# Minibinder interface with a Clostridium DUF960 protein

The starting design is a 67-residue, three-helix minibinder that sits against a helix and a neighbouring strand of a DUF960 domain-containing protein from Clostridium. All structures and binding outcomes here are computed; none comes from a measurement.

Target sequence: MVSRQVNEIVPVEIQILMWNMIDELKLKIELDYLQIFRLKKKEDKVIIEHEQEVPPYKEQYELHEDNISIEHDIKIYVIDSIDYSTMILSSEY

Starting binder: QLTEEEKRAILEQLVEGFKQLLREAAARSPGGVIVIDSAAFSSLSSRARRLFRYSPEMMEFYQRLFQ

In silico complex, binder last:
């Protein structure tokens, strides 16, 4: 599930990247119920920070793409429920 | 009209492309910031945008099956 606000401000290809970053992490370590993403706007790139608290994990990804546009920095939570996960802005928590 | 199996196959191929992109980026970036290949991402991005813009029901289908 992806919130309306996330859909409006986060490009779909970045949403797909974030879901796949979680899937790739699942192959390495046990997933926390809360996945945290920080999208950071830079002049020529977007930084995607992915982290969870327990077990601790934090990685930074750089995406150099001229067609990607976010207006400002965005903090996103992906919250795991038994039957589905939900991607929301941290402000929607 | 695409069947559910055909929709699933298209989405699985797209998802596998993004997973491979991430794996290759991690392999080329040992320690430190992981740099995603811009050309590969742009290609996958174009495919995703066309798929979901052209068929909003495919976005809904993706959200049900892969999340």
């Amino acid at each position: 599930m992806v919130s309306r606000q996330v859909n409006e401000i986060v490009p779909v290809e970045i949403q797909i990247l974030m879901w796949n970053m979680i899937d790739e992490l699942k192959l390495k370590i046990e997933l926390d119920y809360l996945q945290i993403f920080r999208l950071k706007k830079k002049e020529d790139k977007v930084i995607i920070e992915h982290e969870q608290e327990v077990p601790p994990y934090k990685e930074q990804y750089e995406l150099h793409e001229d067609n990607i546009s976010i207006e400002h920095d965005i903090k996103i939570y992906v919250i795991d429920s038994i039957d589905y996960s939900t991607m929301i802005l941290s402000s929607e928590y | 009209q695409l069947t559910e199996e055909e929709k699933r196959a298209i989405l699985e191929q797209l998802v596998e492309g993004f997973k491979q992109l991430l794996r290759e980026a991690a392999a080329r970036s040992p320690g430190g910031v992981i740099v995603i290949d811009s050309a590969a991402f742009s290609s996958l991005s174009s495919r995703a945008r066309r798929l979901f813009r052209y068929s909003p029901e495919m976005m809904e289908f993706y959200q049900r099956l892969f999340q």

Binder helix 1 lays Phe18 and Leu22 around target Leu17, while its Lys19 and Arg23 pair with target Asp23 and Glu24. The following loop forms backbone hydrogen bonds with the target strand at Gln60 and Glu62. Helix 2 surrounds target Glu13, and helix 3 reaches target Val12 and Ile16.

Each mutant adds binder substitutions to the current lead, the best design so far, and is compared with it. Substitutions carry forward only when the mutant becomes the lead.

## Helix 1 and the strand-pairing loop

With Lys19Arg, Leu22Ile and Gln63Val, predicted affinity decreases. Arg19 keeps the salt bridge to target Asp23 but leaves Asn20 and Glu24. Ile22 retains leucine's contacts and adds target Glu24, against which binder Arg23 no longer rests, while Val63 stays peripheral. The rearrangement around this glutamate may be costly, but no single substitution can be blamed.

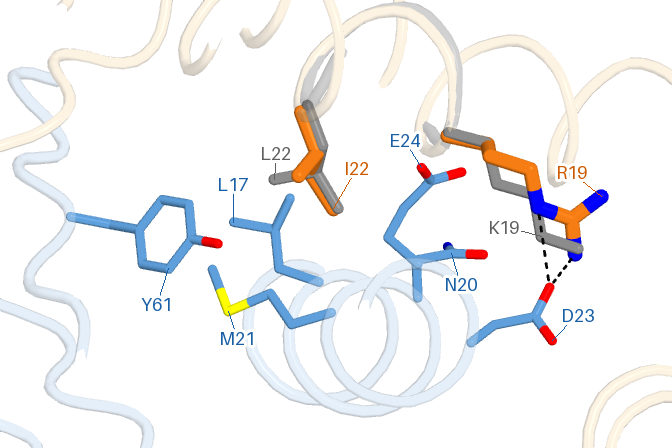
Leu22Ile and Lys19Arg near target Leu17, Asn20, Asp23 and Glu24, with old side chains gray, new ones orange and target residues blue. In every panel, a dashed line is a polar contact in that particular model; some don't hold up in repeat predictions, and the text doesn't count them.

Combining Phe18Ile, Lys19Thr and Val35Leu is predicted to diminish binding sharply. Phe18 covers target Ile16 and Leu17, whereas the smaller isoleucine trades Leu17 for Asn20. Thr19 hydrogen-bonds to target Asn20 but has no charge to pair with Asp23. Leu35 settles against target Glu62, apparently too little to offset the lost hydrophobic cover and salt bridge.

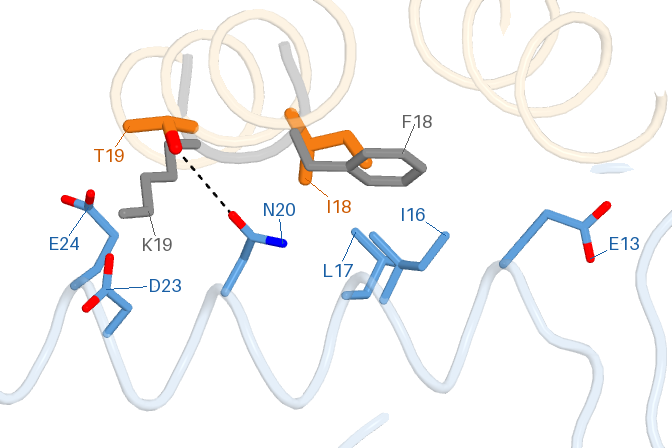
Phe18Ile and Lys19Thr beside target Ile16, Leu17, Asn20 and Asp23.

For Gln1His, Lys19Arg and Ile36Leu, predicted binding is improved, and this mutant becomes the current lead. Here Arg19 bridges to both target Asp23 and Glu24 and hydrogen-bonds to Asn20, a network that suits its broad guanidinium group. Leu36 gives up target Tyr61 but keeps Leu17, Leu63 and the backbone bond to Glu62. His1 makes no lasting contact, and the backbone of binder Val15 gains a hydrogen bond to target Asn20. Since Arg19 also appears in the first mutant, any benefit from it seems to depend on its surroundings.

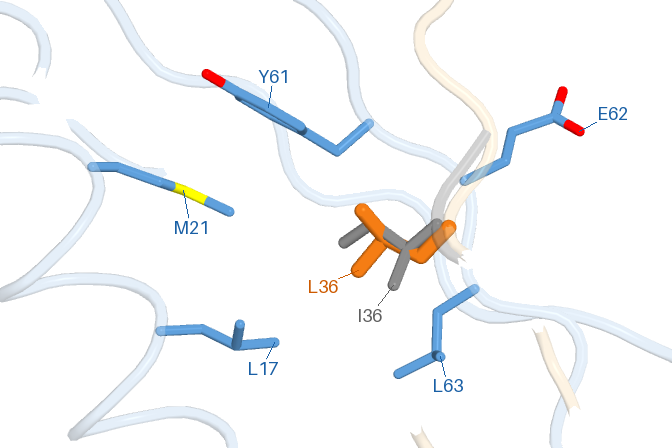
Ile36Leu with target Leu17, Tyr61, Glu62 and Leu63.

## Helix 2 and the central hydrophobic patch

Leu14Met, Ser38Met and Ala48Ile together are predicted to destabilize the complex. Met38 touches target Leu63 but cannot reproduce serine's side-chain hydrogen bond to the target His64 backbone. Ile48 reaches target Glu13, which alanine only grazes, and Met14 lies off the interface. The lost hydrogen bond is one plausible cost.

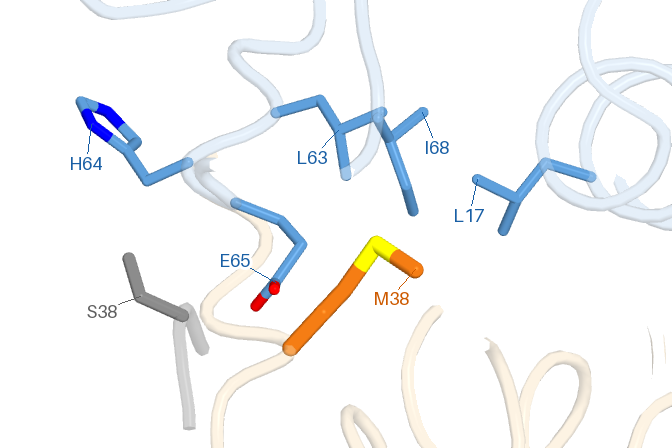
Ser38Met next to target Leu63, His64 and Glu65.

When the lead takes Glu4Arg, Leu14Ile and Ala48Leu, predicted affinity increases, and all three carry forward. Leu48 spans target Glu13 and Ile16, whereas the isoleucine just tried reaches only the glutamate. Leucine branches farther from the backbone, which may help it fill this gap. Arg4 and Ile14 have no stable target contacts, although they could contribute through overall charge or the binder's own packing.

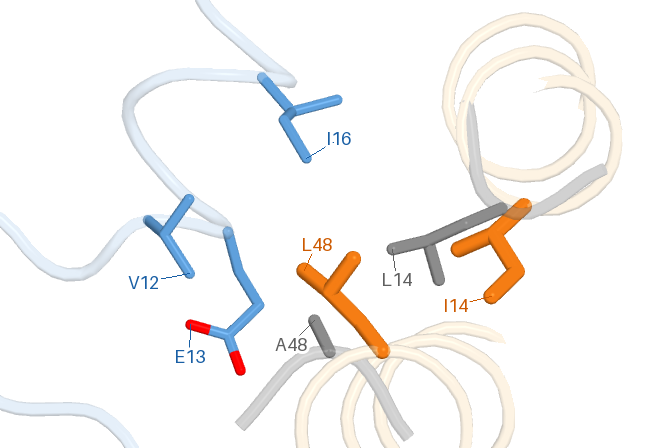
Ala48Leu and Leu14Ile with target Val12, Glu13 and Ile16.

Adding Ile10Leu, Leu22Ile and Gln63Pro is predicted to boost binding, giving a new lead. Ile22 meets the same target residues as leucine: Leu17, Asn20, Met21 and Tyr61. Leu10 is away from the interface. The new contacts come from helix 3, where Pro63 rests on target Val2 and binder Phe66 gains target Asn20. Proline may reposition the end of that helix, though its effect is not isolated.

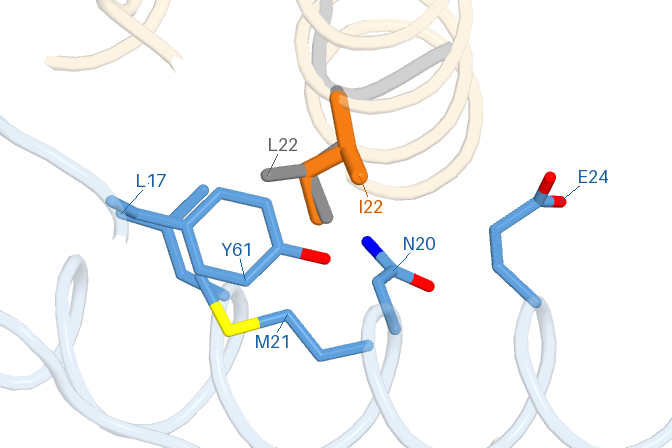
Leu22Ile among target Leu17, Asn20, Met21 and Tyr61.

## The acidic edge and the patch around target Leu63

With Arg19Lys, Leu36Arg and Ser42Lys, predicted binding is reduced. Lys19 pairs with target Asp23 instead of Glu24, and Lys42 gains salt bridges to target Glu65 and Asp66. Arg36 turns to target His64, abandoning Leu17, Leu63 and the backbone bond to Glu62, and the loop's strand pairing shifts. The new charge pairs seemingly cannot repay the loss of a hydrophobic anchor.

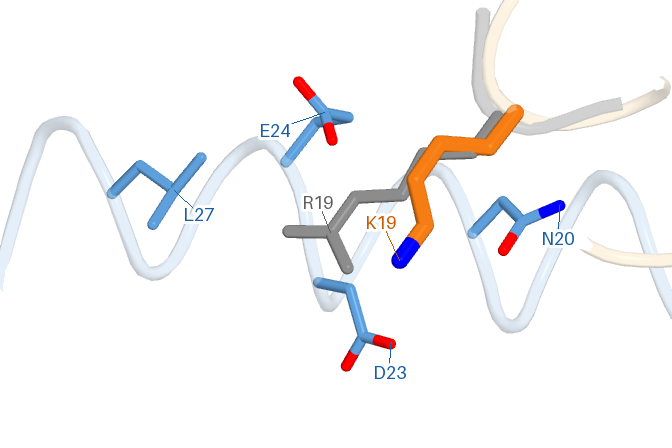
Arg19Lys facing target Asn20, Asp23, Glu24 and Leu27.

The mutant carrying Arg19Met, Phe41Arg and Pro63Arg shows a large decrease in predicted affinity. It cannot be placed reliably on the target, so its contacts are unknown. In the lead, Phe41 lies among target Leu17, Leu63 and Ile68, probably a poor setting for a charge. Met19 also cannot keep the salt bridge to target Glu24, and Arg63 replaces the proline that meets target Val2.

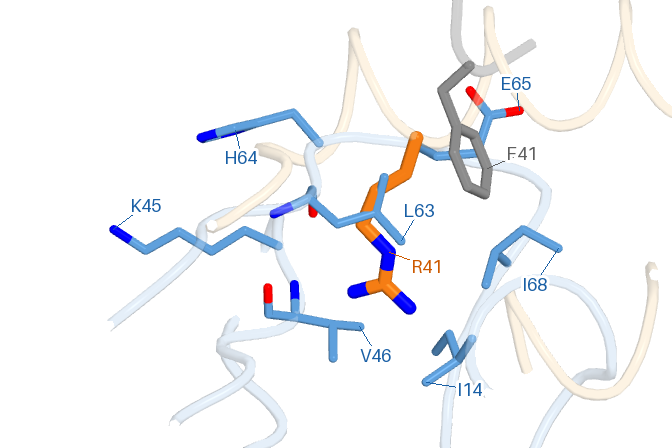
Phe41Arg, overlaid on the lead's pose, near target Leu63, His64, Glu65 and Ile68.

Arg19Lys, Leu21Lys and Ser38Asn are predicted to diminish binding. Lys19 again exchanges target Glu24 for Asp23, and Lys21 loses leucine's faint contact with target Leu17. Asn38 bonds to target His64 through its backbone and touches Glu65. Although binder Leu36 and Leu48 gain contacts, binder Ile22 withdraws from target Met21 and Tyr61, suggesting that helix 1 sits less snugly.

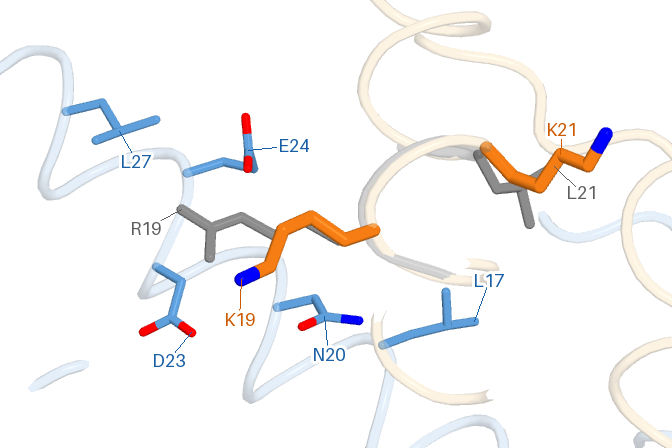
Arg19Lys and Leu21Lys with target Leu17, Asn20, Asp23 and Glu24.

Introducing Phe41Ile, Arg49Met and Phe66Asn is predicted to destabilize the complex severely. Ile41 keeps target Leu17, Leu63 and Glu65 but misses Glu13 and Ile68. Met49 forfeits the salt bridge to target Glu13, and Asn66 leaves target Trp19 and Asn20. Each substitution removes an interaction, so the cost may well be shared.

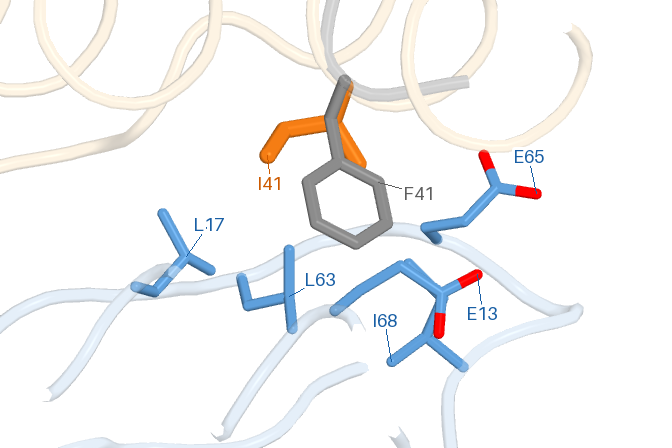
Phe41Ile amid target Glu13, Leu17, Leu63, Glu65 and Ile68.

## The target helix and its neighbouring strand

For Arg19Ser, Ile22Tyr and Leu48Phe, predicted binding is greatly reduced. No dependable bound arrangement emerges, leaving the lead's contacts as the only guide. Tyrosine may be too bulky for the space between target Leu17, Met21 and Tyr61, and phenylalanine may crowd target Glu13 and Ile16. Serine cannot supply the charge that pairs with target Glu24.

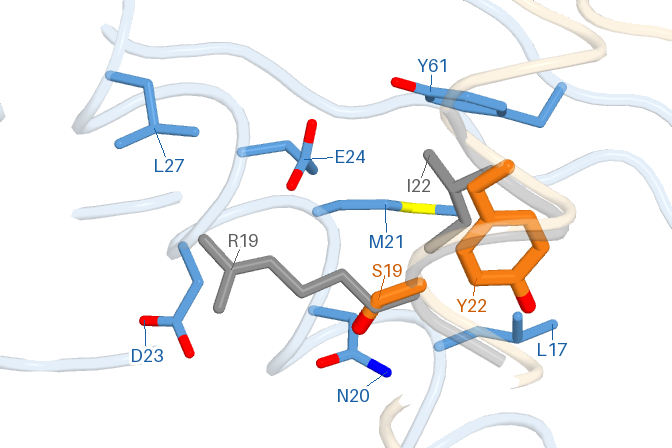
Ile22Tyr and Arg19Ser, superimposed on the lead's pose, with target Leu17, Asn20, Met21, Glu24 and Tyr61.

After Leu48Arg, Arg49Trp and Tyr62Ile, predicted affinity decreases. Arg48 leaves the interface, while Trp49 spreads over target Val12, Glu13 and Ile16, and binder Arg53 takes over the salt bridge to target Glu13. Ile62 retains only target Ile16, losing tyrosine's contact with Val12 and its hydrogen bonds to Gln15 and Trp19. The new contacts appear to compensate only in part.

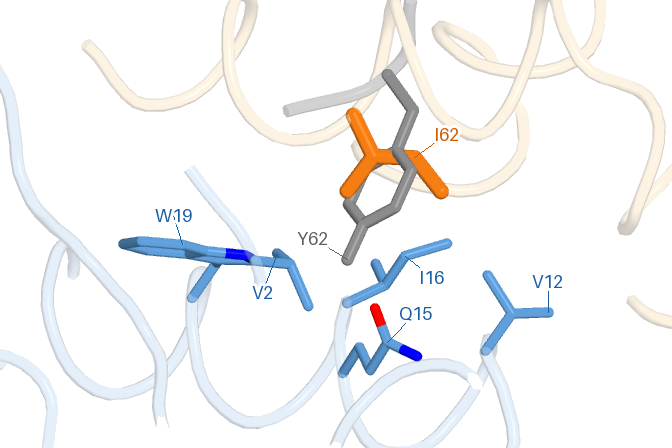
Tyr62Ile beside target Val12, Gln15, Ile16 and Trp19.

Val33Ile, Ser45Ala and Arg49Ile are predicted to diminish binding greatly. The modelled placement is too uncertain for contacts to explain this. In the lead, Val33 lies against target Gln60 and Glu62, while Ser45 and Arg49 give target Glu13 a hydrogen bond and a salt bridge. Removing those polar partners seems a likelier cause than the conservative loop change.

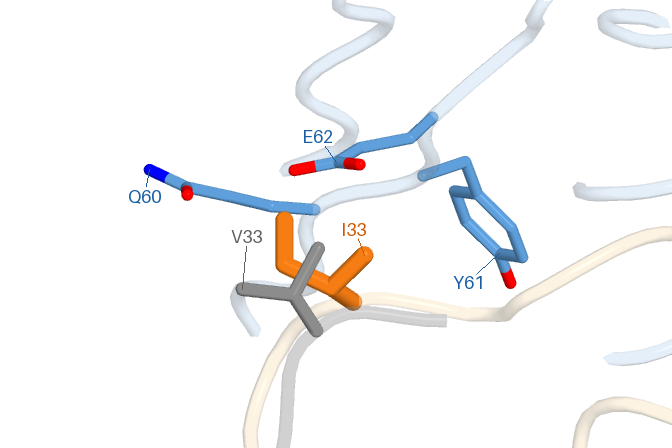
Val33Ile, laid onto the lead's pose, alongside target Gln60, Tyr61 and Glu62.

## Helices 1 and 3 around target Trp19 and Asn20

With Arg19Tyr, Leu21Phe and Phe66Gly, predicted affinity decreases steeply. Tyr19 offers target Glu24 a hydrogen bond in place of a salt bridge, and Phe21, like leucine, only brushes target Leu17. Gly66 has no side chain to cover target Trp19 and Asn20. Binder Val15 also loses its bond to target Asn20, and binder Ile22 leaves target Met21 and Tyr61, so the disturbance seems to extend beyond the substituted sites.

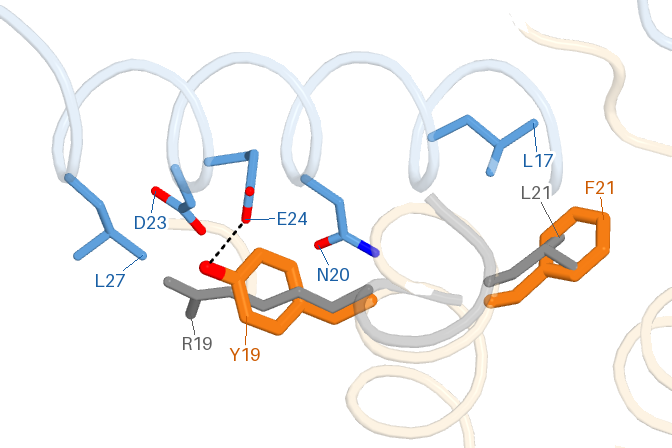
Arg19Tyr and Leu21Phe near target Leu17, Asn20, Asp23 and Glu24.

The combination of Val15Tyr, Phe52Tyr and Phe66Ala is predicted to destabilize the complex strongly. Both new tyrosines keep their predecessors' contacts. Ala66, however, loses target Trp19 and Asn20, and nearby binder Tyr62 lets go of target Val12, Gln15 and Ile16. This suggests that the Phe66 ring helps seat helix 3, in keeping with the asparagine and glycine mutants.

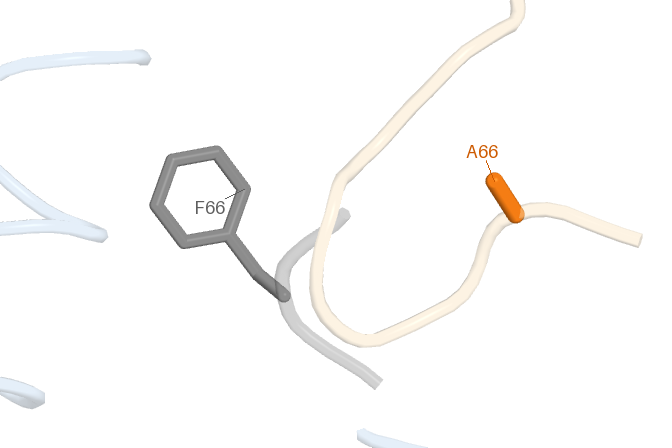
Phe66Ala, with the old binder laid onto the new pose and no target residue near enough to draw.

For Leu21Val, Arg23Lys and Phe52Tyr, predicted binding is reduced. Lys23 still touches target Glu24 but no longer forms a salt bridge, perhaps because lysine has less reach than arginine. Val21 is clear of the target, and Tyr52 stays on target Val12. Binder Ile22 also loses target Tyr61, and binder Tyr62 its hydrogen bond to target Trp19, either of which may add to the cost.

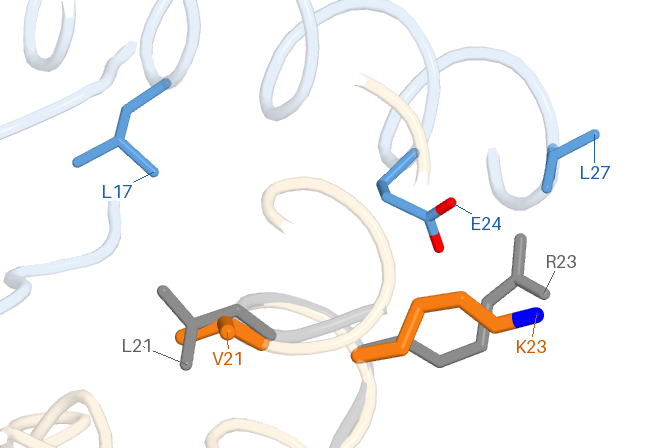
Arg23Lys and Leu21Val with target Leu17, Glu24 and Leu27.

## The whole interface

The best design overall carries Gln1His, Glu4Arg, Ile10Leu, Leu14Ile, Lys19Arg, Leu22Ile, Ile36Leu, Ala48Leu and Gln63Pro. Its predicted binding is greatly improved over the start, and its interface is modelled with confidence.

Final binder: HLTREEKRALLEQIVEGFRQLIREAAARSPGGVIVLDSAAFSSLSSRLRRLFRYSPEMMEFYPRLFQ

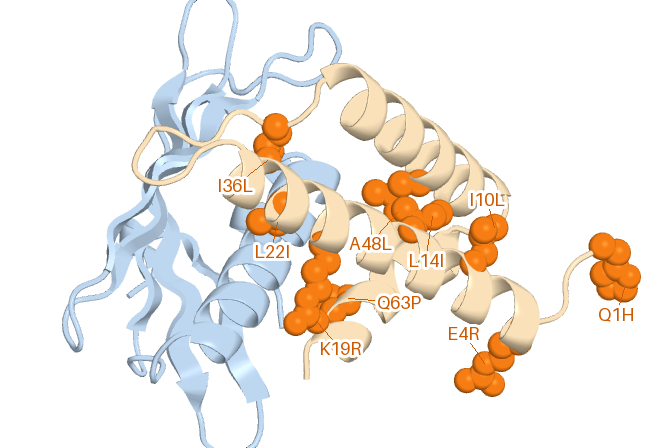
The final complex, with the target pale blue, the binder pale orange and side chains that differ from the start as orange spheres.

Because substitutions always come in groups, preferences at single positions are inferences. The predictions favor a hydrophobic centre, with binder Phe18, Ile22, Leu36 and Phe41 gathered around target Leu17, and binder Leu48 reaching target Ile16. On one side, the backbone of binder residues 34 and 36 pairs with the target strand, and binder Ser38 bonds to target His64. On the other, the aromatic rings of binder Tyr62 and Phe66 meet target Trp19. The target's acids are best matched by polar partners: binder Arg19 and Arg23 for target Glu24, and binder Ser45 and Arg49 for target Glu13.

The predictions disfavor mutants that shrink the aromatics at binder positions 18, 41, 62 or 66, put a charge at 36, 41 or 48, or place bulky rings at 22 and 48. They likewise disfavor stripping target Glu13 and Glu24 of their partners, even when new contacts form elsewhere.